# Designing a minibinder for a PadR-family domain

A surface rich in arginine poses a problem of pairing. Its long, flexible side chains attract carboxylates, but water competes for those same charges, so a binder must place them well while also covering the nonpolar patches in between. The target here, a PadR N-terminal domain-containing transcription regulator from Actinomycetes, presented such a surface across its helices, strands and loops.

Target sequence: MGDEQDRILTNLRKGVLEFCVLSALTSGPGYGRNLAQVLGERGLLASEGTLYPLLSRLRDAGLVDTELTNPADGRQRRYYTLTSAGHTRLAAFRAAWAPFRNTVDDLLETP

Starting 93-residue binder: PSEEFEEALRIVEEYIAEVGDIESADAEGFFRFLVRRGVISDENRDRLLELTRDLLFAFLEYYMVSKDSRSTQEEFDAAVEDLLSAYRELLSA

The two are predicted to dock like this:
């Protein structure tokens, strides 16, 4: 029962994780560890190692950029920022998600 | 790259090899790996787990920077220094 649920959740996460990352970056630039923590607390990451290949793909697609900053501890760290294209893609997802979710919920509703 | 940096890479890469791929890596698994290998103790677990998490994320950033042909020398140097600093903090705890 728990293992089957975990498999189902793994597949559901694959379909939405990209947009959850983009949404998390709308609040401002994100440090990879902070993104992993935020998404992990919400149950959106099966493992922390999953996030970094996704971030690489988002950068390749032009949806996020990276910058170096000096946080309070003095070490330069790589931050992720949402690009104009990233905002547009997230907006497109939001517009599609509500009717999609409603259709699925309607079909799954039991009498 | 220093001998200490290469040591840091080796230990994380050994953990990655044990779990099978980078996407399977997580901080709690890496912590248990380090305890099992005698690299750290299991005392002061909350602090050592946090430092272990720092090391894992520093490695993940280094890995991505090293694989991305668009990475600048400045980005690479920052990733190397971050990984080395995380390793030193873990071992000094």
């Amino acid at each position: 029962m728990g293992d089957e649920q975990d498999r189902i959740l793994t597949n559901l996460r694959k379909g939405v994780l990209e947009f959850c990352v983009l949404s998390a970056l709308t609040s401002g630039p994100g440090y990879g560890r902070n993104l992993a923590q935020v998404l992990g607390e919400r149950g959106l990451l099966a493992s922390e190692g999953t996030l970094y290949p996704l971030l690489s793909r988002l950068r390749d697609a032009g949806l996020v950029d990276t910058e170096l900053t000096n946080p309070a501890d003095g070490r330069q760290r790589r931050y992720y920022t949402l690009t104009s294209a990233g905002h547009t893609r997230l907006a497109a997802f939001r517009a599609a998600w509500a009717p999609f979710r409603n259709t699925v919920d309607d079909l799954l509703e039991t009498p | 790259p220093s001998e200490e940096f290469e040591e840091a890479l080796r230990i994380v890469e050994e953990y990655i090899a044990e779990v099978g791929d980078i996407e399977s890596a997580d901080a709690e698994g890496f912590f248990r790996f380090l305890v099992r290998r005698g690299v750290i103790s299991d005392e002061n677990r909350d602090r050592l787990l946090e430092l272990t998490r720092d090391l894992l994320f520093a490695f993940l950033e280094y890995y991505m920077v090293s694989k991305d042909s668009r990475s600048t020398q400045e980005e690479f140097d920052a990733a190397v220094e971050d990984l080395l600093s995380a390793y030193r903090e873990l071992l000094s705890a």

All structures and changes in binding came from computation, not experiment. Each round made substitutions in the parent sequence, the best binder design up to that point.

The starting binder's loop around Ala25 hydrogen-bonded through its backbone to the target's Ser47 to Thr50. Its third helix lay across the target's Arg33, Glu48 and Tyr52, while its fourth ran past the target's Leu68 and Arg75.

## The fourth helix and its neighbours

Round 1 put glutamine in place of Asp68, histidine in place of Glu74 and tyrosine in place of Glu89, giving a poorer predicted binder. In the loop between the third and fourth helices, Gln68 traded a salt bridge with the target's Arg59 for hydrogen bonds to its Ser56, Arg59 and Asp60. His74 only grazed the target's Leu68, and Tyr89 found no stable partner. Removing three acids opposite a basic surface may have outweighed the new bonds.

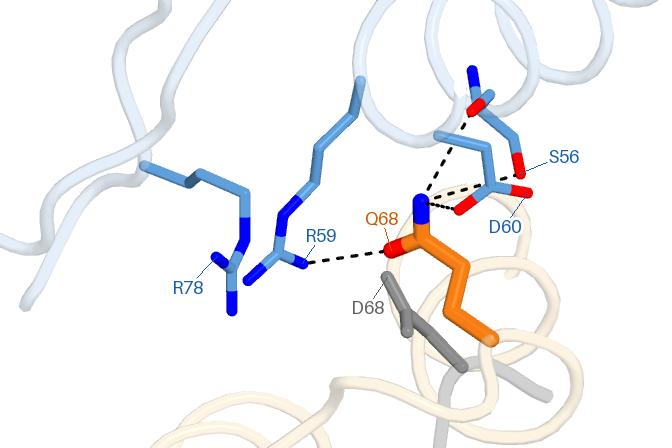
Glutamine in place of binder Asp68 near target Ser56, Arg59, Asp60 and Arg78, with the old side chain gray, the new one orange and the target blue. Only one of the repeated predictions is pictured each time, with dashes for its possible hydrogen bonds; the text counts only contacts that most of the models share.

In round 2, aspartate in place of Glu50 and glycine in place of Ser85 were expected to enhance affinity. Asp50, on the third helix, kept the salt bridge to the target's Arg33, while Gly85 gave up most contact with its Arg75. New salt bridges joined binder Asp54 to target Arg77 and binder Glu89 to target Arg75, so the benefit may have been indirect. This became the parent sequence.

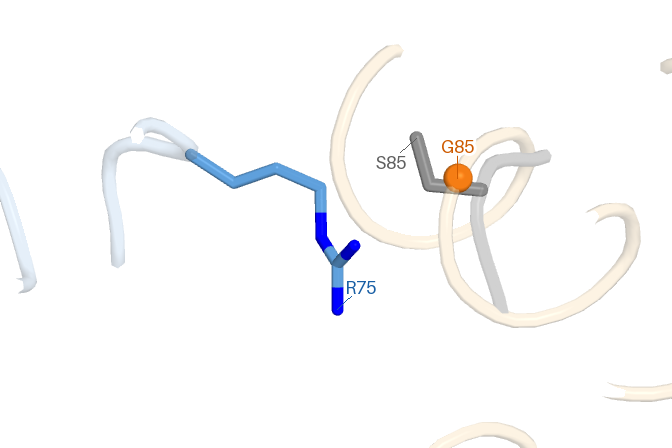
Glycine in place of binder Ser85, beside target Arg75.

## The third helix and the flanking charges

Round 3 tried isoleucine in place of Leu60 with alanine in place of Glu75, and was predicted to be strongly deleterious. The binder's Leu60 had rested on the target's Tyr52, and its Glu75, on the fourth helix, on the target's Leu68. No reliable bound structure emerged, leaving it unclear whether the altered branching or the lost acid mattered more.

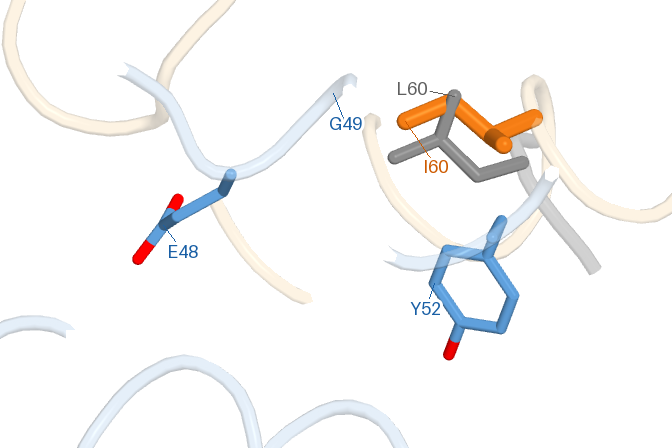
Isoleucine in place of binder Leu60, with target Glu48, Gly49 and Tyr52.

Aspartate in place of Arg53, alanine in place of Asp68 and glutamate in place of Ala86 made round 4 far inferior by the score. Again the binding arrangement was uncertain. In the parent sequence, Arg53 had paired with the target's Glu48 and Asp68 with its Arg59, while Ala86 hardly reached its Arg75. Removing both pairs, and perhaps facing Glu48 with another acid, offered a plausible explanation.

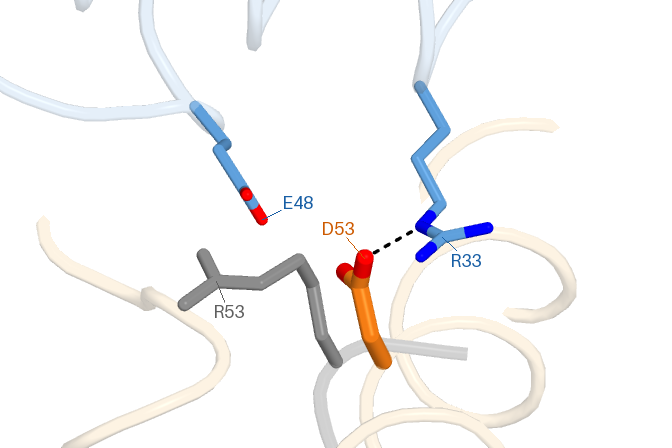
Aspartate in place of binder Arg53, with target Arg33 and Glu48.

Round 5 combined serine in place of Asp50 with phenylalanine in place of Leu60 and was predicted to be neutral. The larger ring covered the target's Gly49 as well as Tyr52, but Ser50 could not sustain the salt bridge to its Arg33, and binder Asp54 lost target Arg77. Gain and loss may have cancelled, and the parent sequence stayed.

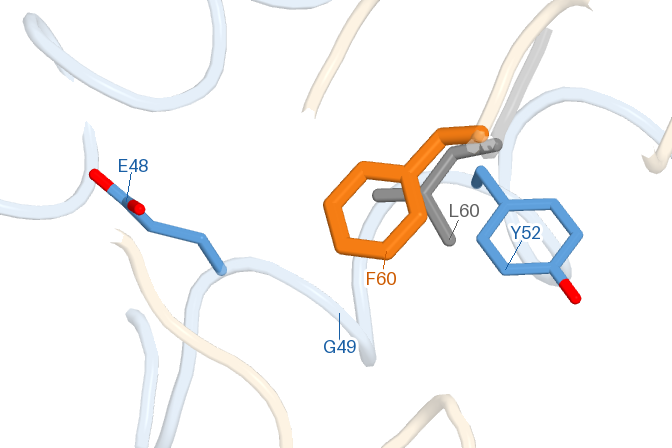
Phenylalanine in place of binder Leu60, with target Glu48, Gly49 and Tyr52.

With glutamine in place of Ala27 and aspartate in place of Glu75, round 6 was expected to reduce affinity sharply. Local contacts did not explain this: Gln27, on the second helix, kept its backbone hydrogen bond to the target's Glu48, and Asp75 stayed on its Leu68 while adding a salt bridge to its Arg78. Farther away, binder Asp50 and Arg53 lost interactions with target Arg33, and binder Asp54 with target Arg77, suggesting that the third helix had shifted.

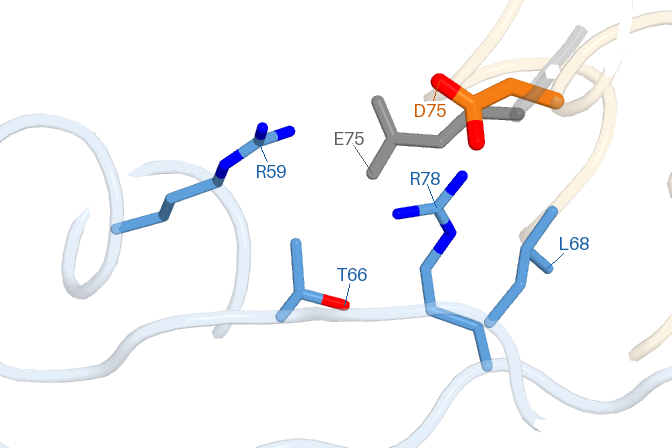
Aspartate in place of binder Glu75, among target Arg59, Thr66, Leu68 and Arg78.

Round 7 paired phenylalanine in place of Leu60 with glutamate in place of Asp68, producing a better predicted binder. Phe60 spread across the target's Glu48, Gly49 and Tyr52; glycine, lacking a side chain, leaves backbone exposed for a flat ring to cover. Glu68, one carbon longer than aspartate, kept the target's Arg59 while also pairing with its Arg78 and hydrogen-bonding to its Ser56. Binder Arg70 lost a salt bridge to target Asp60. Both substitutions were carried forward, their separate contributions unknown.

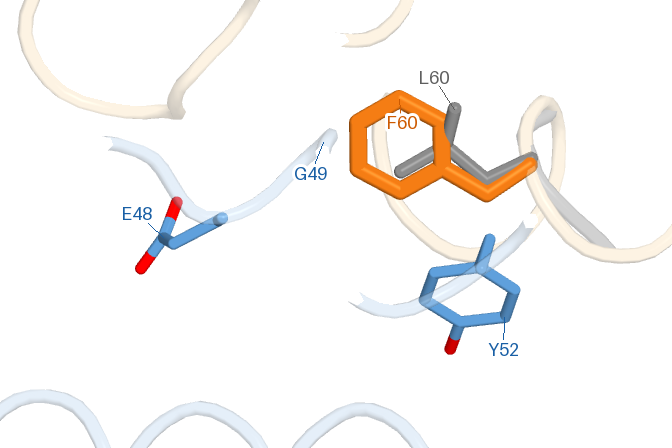
Phenylalanine in place of binder Leu60, alongside target Glu48, Gly49 and Tyr52.

In round 8, valine in place of Ile22, valine in place of Met64 and aspartate in place of Glu81 were together predicted to be beneficial. Val22 and Asp81, like their predecessors, only brushed the target. On the third helix, Val64 sat against the target's Tyr52 and Ser56, where methionine had met Tyr52 and Pro53, and binder Glu23 gained contact with target Gly49. A compact side chain may have allowed closer seating, although no substitution was tested alone. All three entered the parent sequence.

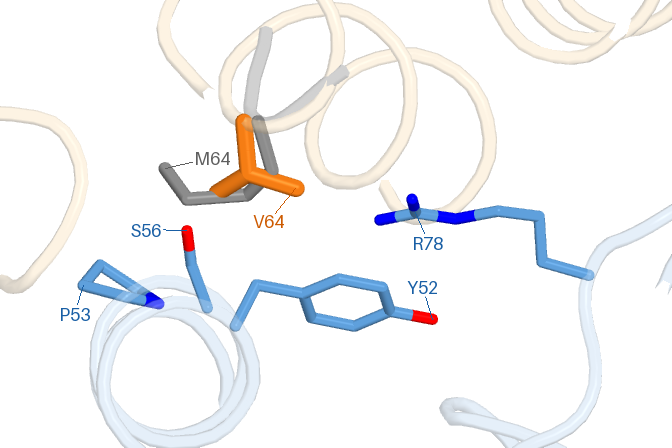
Valine in place of binder Met64, with target Tyr52, Pro53, Ser56 and Arg78.

## The patch around the target's Glu48 and Tyr52

Round 9 introduced alanine in place of Arg53 and isoleucine in place of Phe57, and was inferior by the score. Ala53 could not form the salt bridge to the target's Glu48. Phe57 had spanned the target's Gly32, Arg33, Ala36, Glu48 and Tyr52, whereas Ile57 reached only Arg33 and Tyr52. Shrinking these neighbours probably left the patch underfilled.

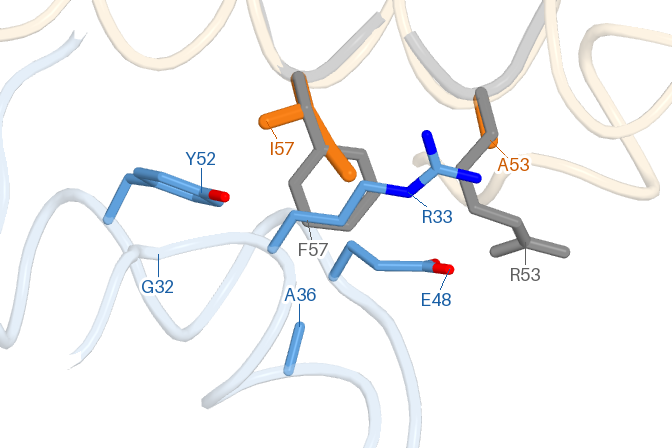
Isoleucine in place of binder Phe57 and alanine in place of binder Arg53, with target Gly32, Arg33, Ala36, Glu48 and Tyr52.

Threonine in place of Ser24 and tyrosine in place of Arg53 gave a much poorer predicted binder in round 10. Loop residue 24 remained marginal. Tyr53 lay against the target's Arg33 and Glu48, but offered Glu48 only a hydrogen bond where there had been a salt bridge. Binder Asp26 now stood close to that same acid, so the arginine may have been offsetting neighbouring negative charges.

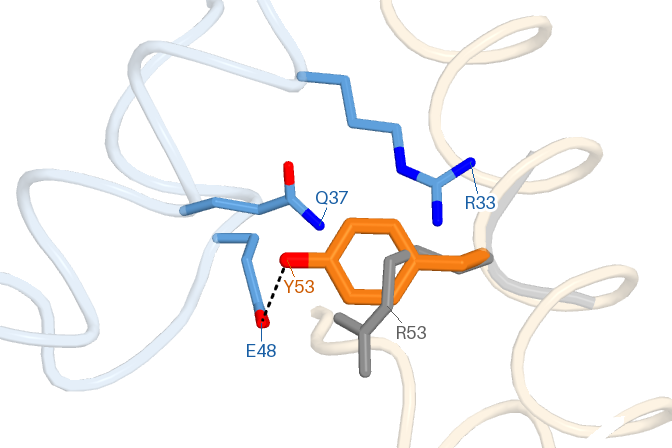
Tyrosine in place of binder Arg53, with target Arg33, Gln37 and Glu48.

For round 11, tyrosine in place of Phe57 and tyrosine in place of Phe76 were expected to leave affinity about unchanged. Tyr57 kept most of the ring's contacts, losing the target's Gly32 but hydrogen-bonding to its Glu48. Binder position 76 had no lasting target contact in either form. The new bond may merely have repaid the cost of taking a hydroxyl out of water, and neither substitution was kept.

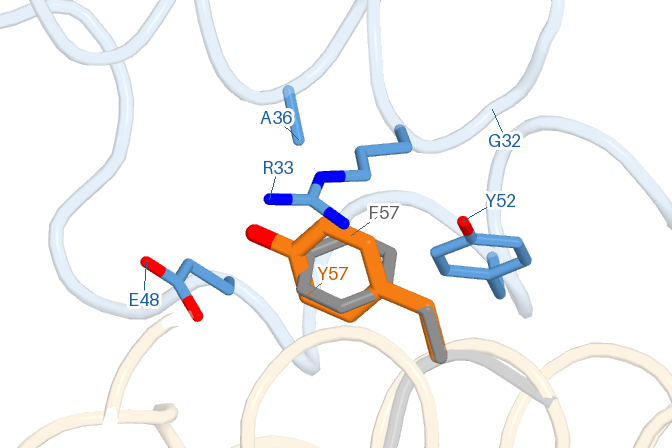
Tyrosine in place of binder Phe57, with target Gly32, Arg33, Ala36, Glu48 and Tyr52.

Round 12, with tyrosine in place of Arg53 and lysine in place of Phe60, was far inferior by the score. Tyr53 behaved as before, and Lys60 supplied a replacement salt bridge to the target's Glu48. However, lysine no longer covered the target's Gly49, binder Ala25 lost its backbone hydrogen bond to that glycine, and binder Glu23 left the target's Thr50 and Pro53. Supplying the charge from position 60 apparently could not make up for a loosened loop.

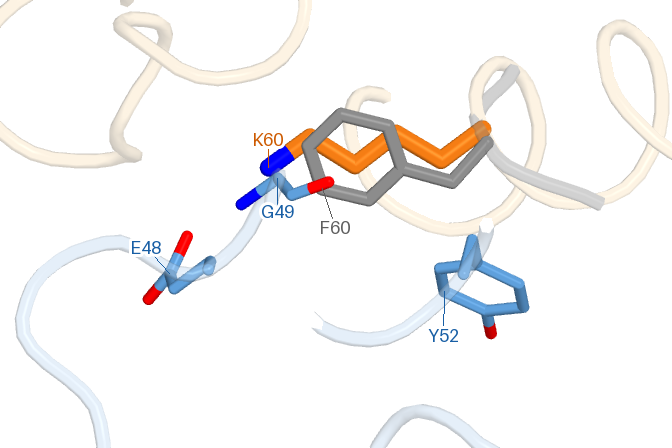
Lysine in place of binder Phe60, with target Glu48, Gly49 and Tyr52.

## Both helices, from centre to rim

In round 13, methionine in place of Ala78 and tyrosine in place of Asp81 were predicted to be deleterious. Both enlarged the fourth helix's footprint: Met78 added the target's Arg77 and Arg78 to existing contacts with Leu68 and Gln76, and Tyr81 leaned on its Arg75. Yet on the third helix, Phe57 lost target Gly32, Glu61 its hydrogen bond to target Tyr80, and Val65 its contact with target Arg78. Bulk at the rim may have levered the centre away.

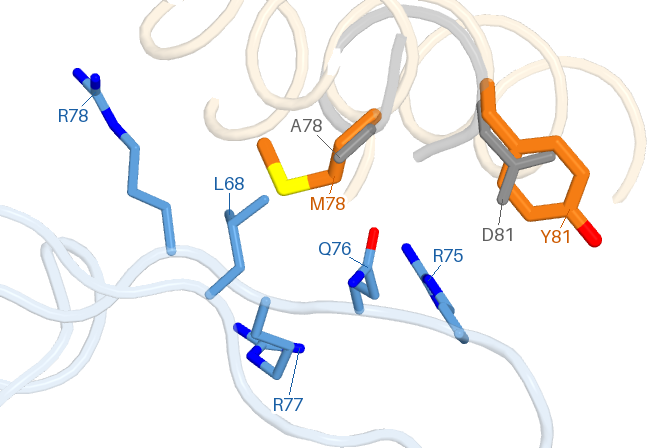
Methionine in place of binder Ala78 and tyrosine in place of binder Asp81, with target Leu68 and Arg75 through Arg78.

Round 14 brought together threonine in place of Asp26, tyrosine in place of Phe57 and serine in place of Ala86, and was expected to reduce affinity greatly. The complex could not be modelled with confidence. The binder's Asp26 had lain against the target's Glu48, and its Ala86 at the fringe near the target's Arg75. Since Tyr57 had been tolerated in round 11, suspicion fell on its companions or on the combination.

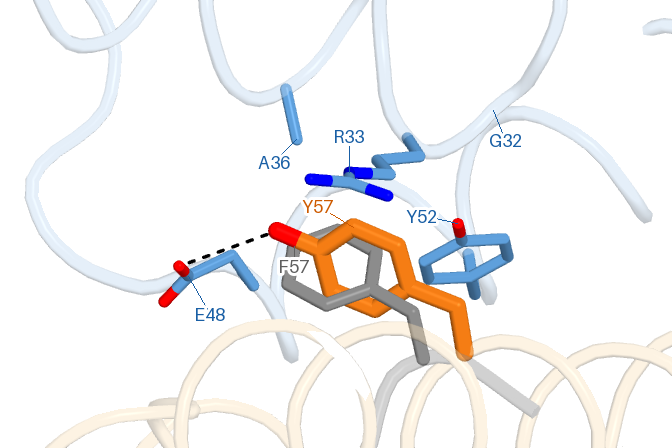
Tyrosine in place of binder Phe57, alongside target Gly32, Arg33, Ala36, Glu48 and Tyr52.

Leucine in place of Phe57 and isoleucine in place of Glu75 yielded a far poorer predicted binder in round 15. Leu57 fell short of the target's Gly32 and Ala36. In this parent sequence, Glu75 formed salt bridges with the target's Arg59 and Arg78, hydrogen-bonded to its Thr66 and touched its Leu68; isoleucine retained only packing against Arg78. Either the smaller nonpolar surface or the dismantled polar network could have been costly.

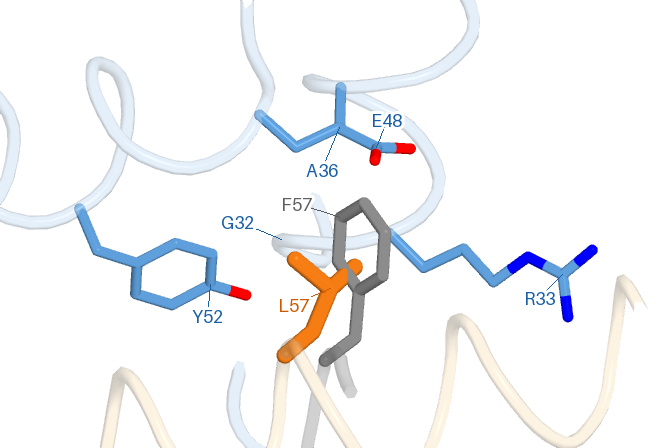
Leucine in place of binder Phe57, with target Gly32, Arg33, Ala36, Glu48 and Tyr52.

Round 16 used tyrosine in place of Phe57, serine in place of Ala86 and aspartate in place of Glu89, and was predicted to be highly deleterious. Tyr57 made the same contacts as in round 11 and Ser86 stayed peripheral, but the shorter Asp89 lost the salt bridge to the target's Arg75. These modest changes did not fully explain so large a drop. Ser86, shared with round 14, may have weakened the fourth helix, since serine favors helices less than alanine does.

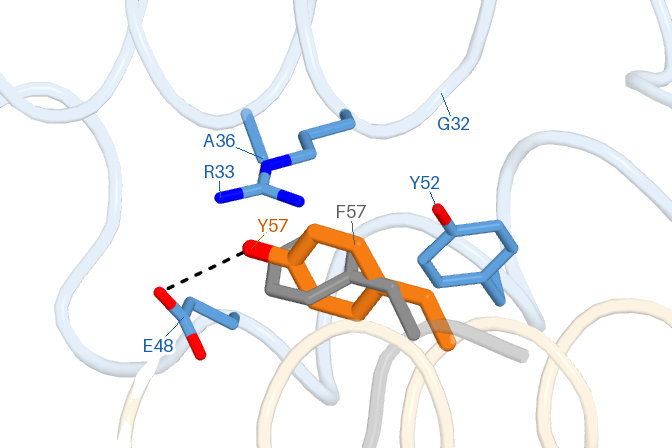
Tyrosine in place of binder Phe57, shown with target Gly32, Arg33, Ala36, Glu48 and Tyr52.

## What the target asked of a binder

The best design came from round 8 and was a far better predicted binder than the start, with a confidently modelled interface. It carried Val22, Asp50, Phe60, Val64, Glu68, Asp81 and Gly85.

Its sequence: PSEEFEEALRIVEEYIAEVGDVESADAEGFFRFLVRRGVISDENRDRLLDLTRDLLFAFFEYYVVSKESRSTQEEFDAAVDDLLGAYRELLSA

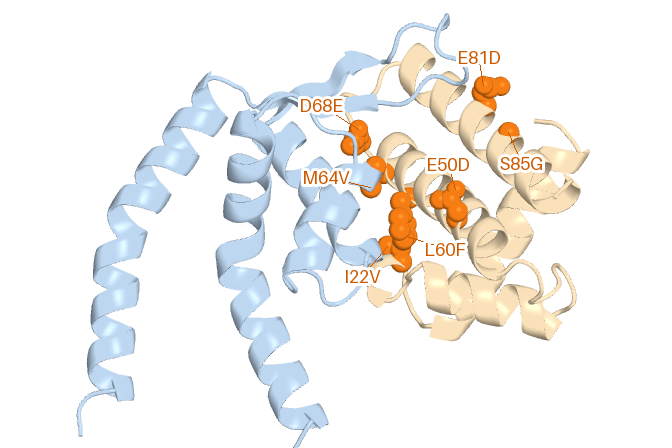
The whole final complex, with the target pale blue, the binder pale orange and side chains that differ from the start as orange spheres.

The predictions favored an aromatic centre: binder Phe57 and Phe60 covering the target's Tyr52 and the surface around its Gly32 and Gly49, with compact Val64 alongside. Next to these, the binder's Glu23 to Ala27 segment supplied backbone hydrogen bonds, and its Arg53 answered the target's Glu48.

Around that centre, they favored acids with the right reach. Binder Asp50 and Asp54 met target Arg33; Glu61 met target Arg78 and Tyr80; Glu68 and Glu75 shared target Arg59 and Arg78; and Asp82 and Glu89 met target Arg75, with Asp82 also reaching Arg77.

Because substitutions came in groups, the warnings remained inferences. The predictions disfavored designs that replaced binder Arg53, Glu75 or Ala86, put an aliphatic residue at 57 or lysine at 60, removed the charge at 68, altered Glu89, or added bulk at 78 and 81. A new contact generally did not help when established ones were lost along with it.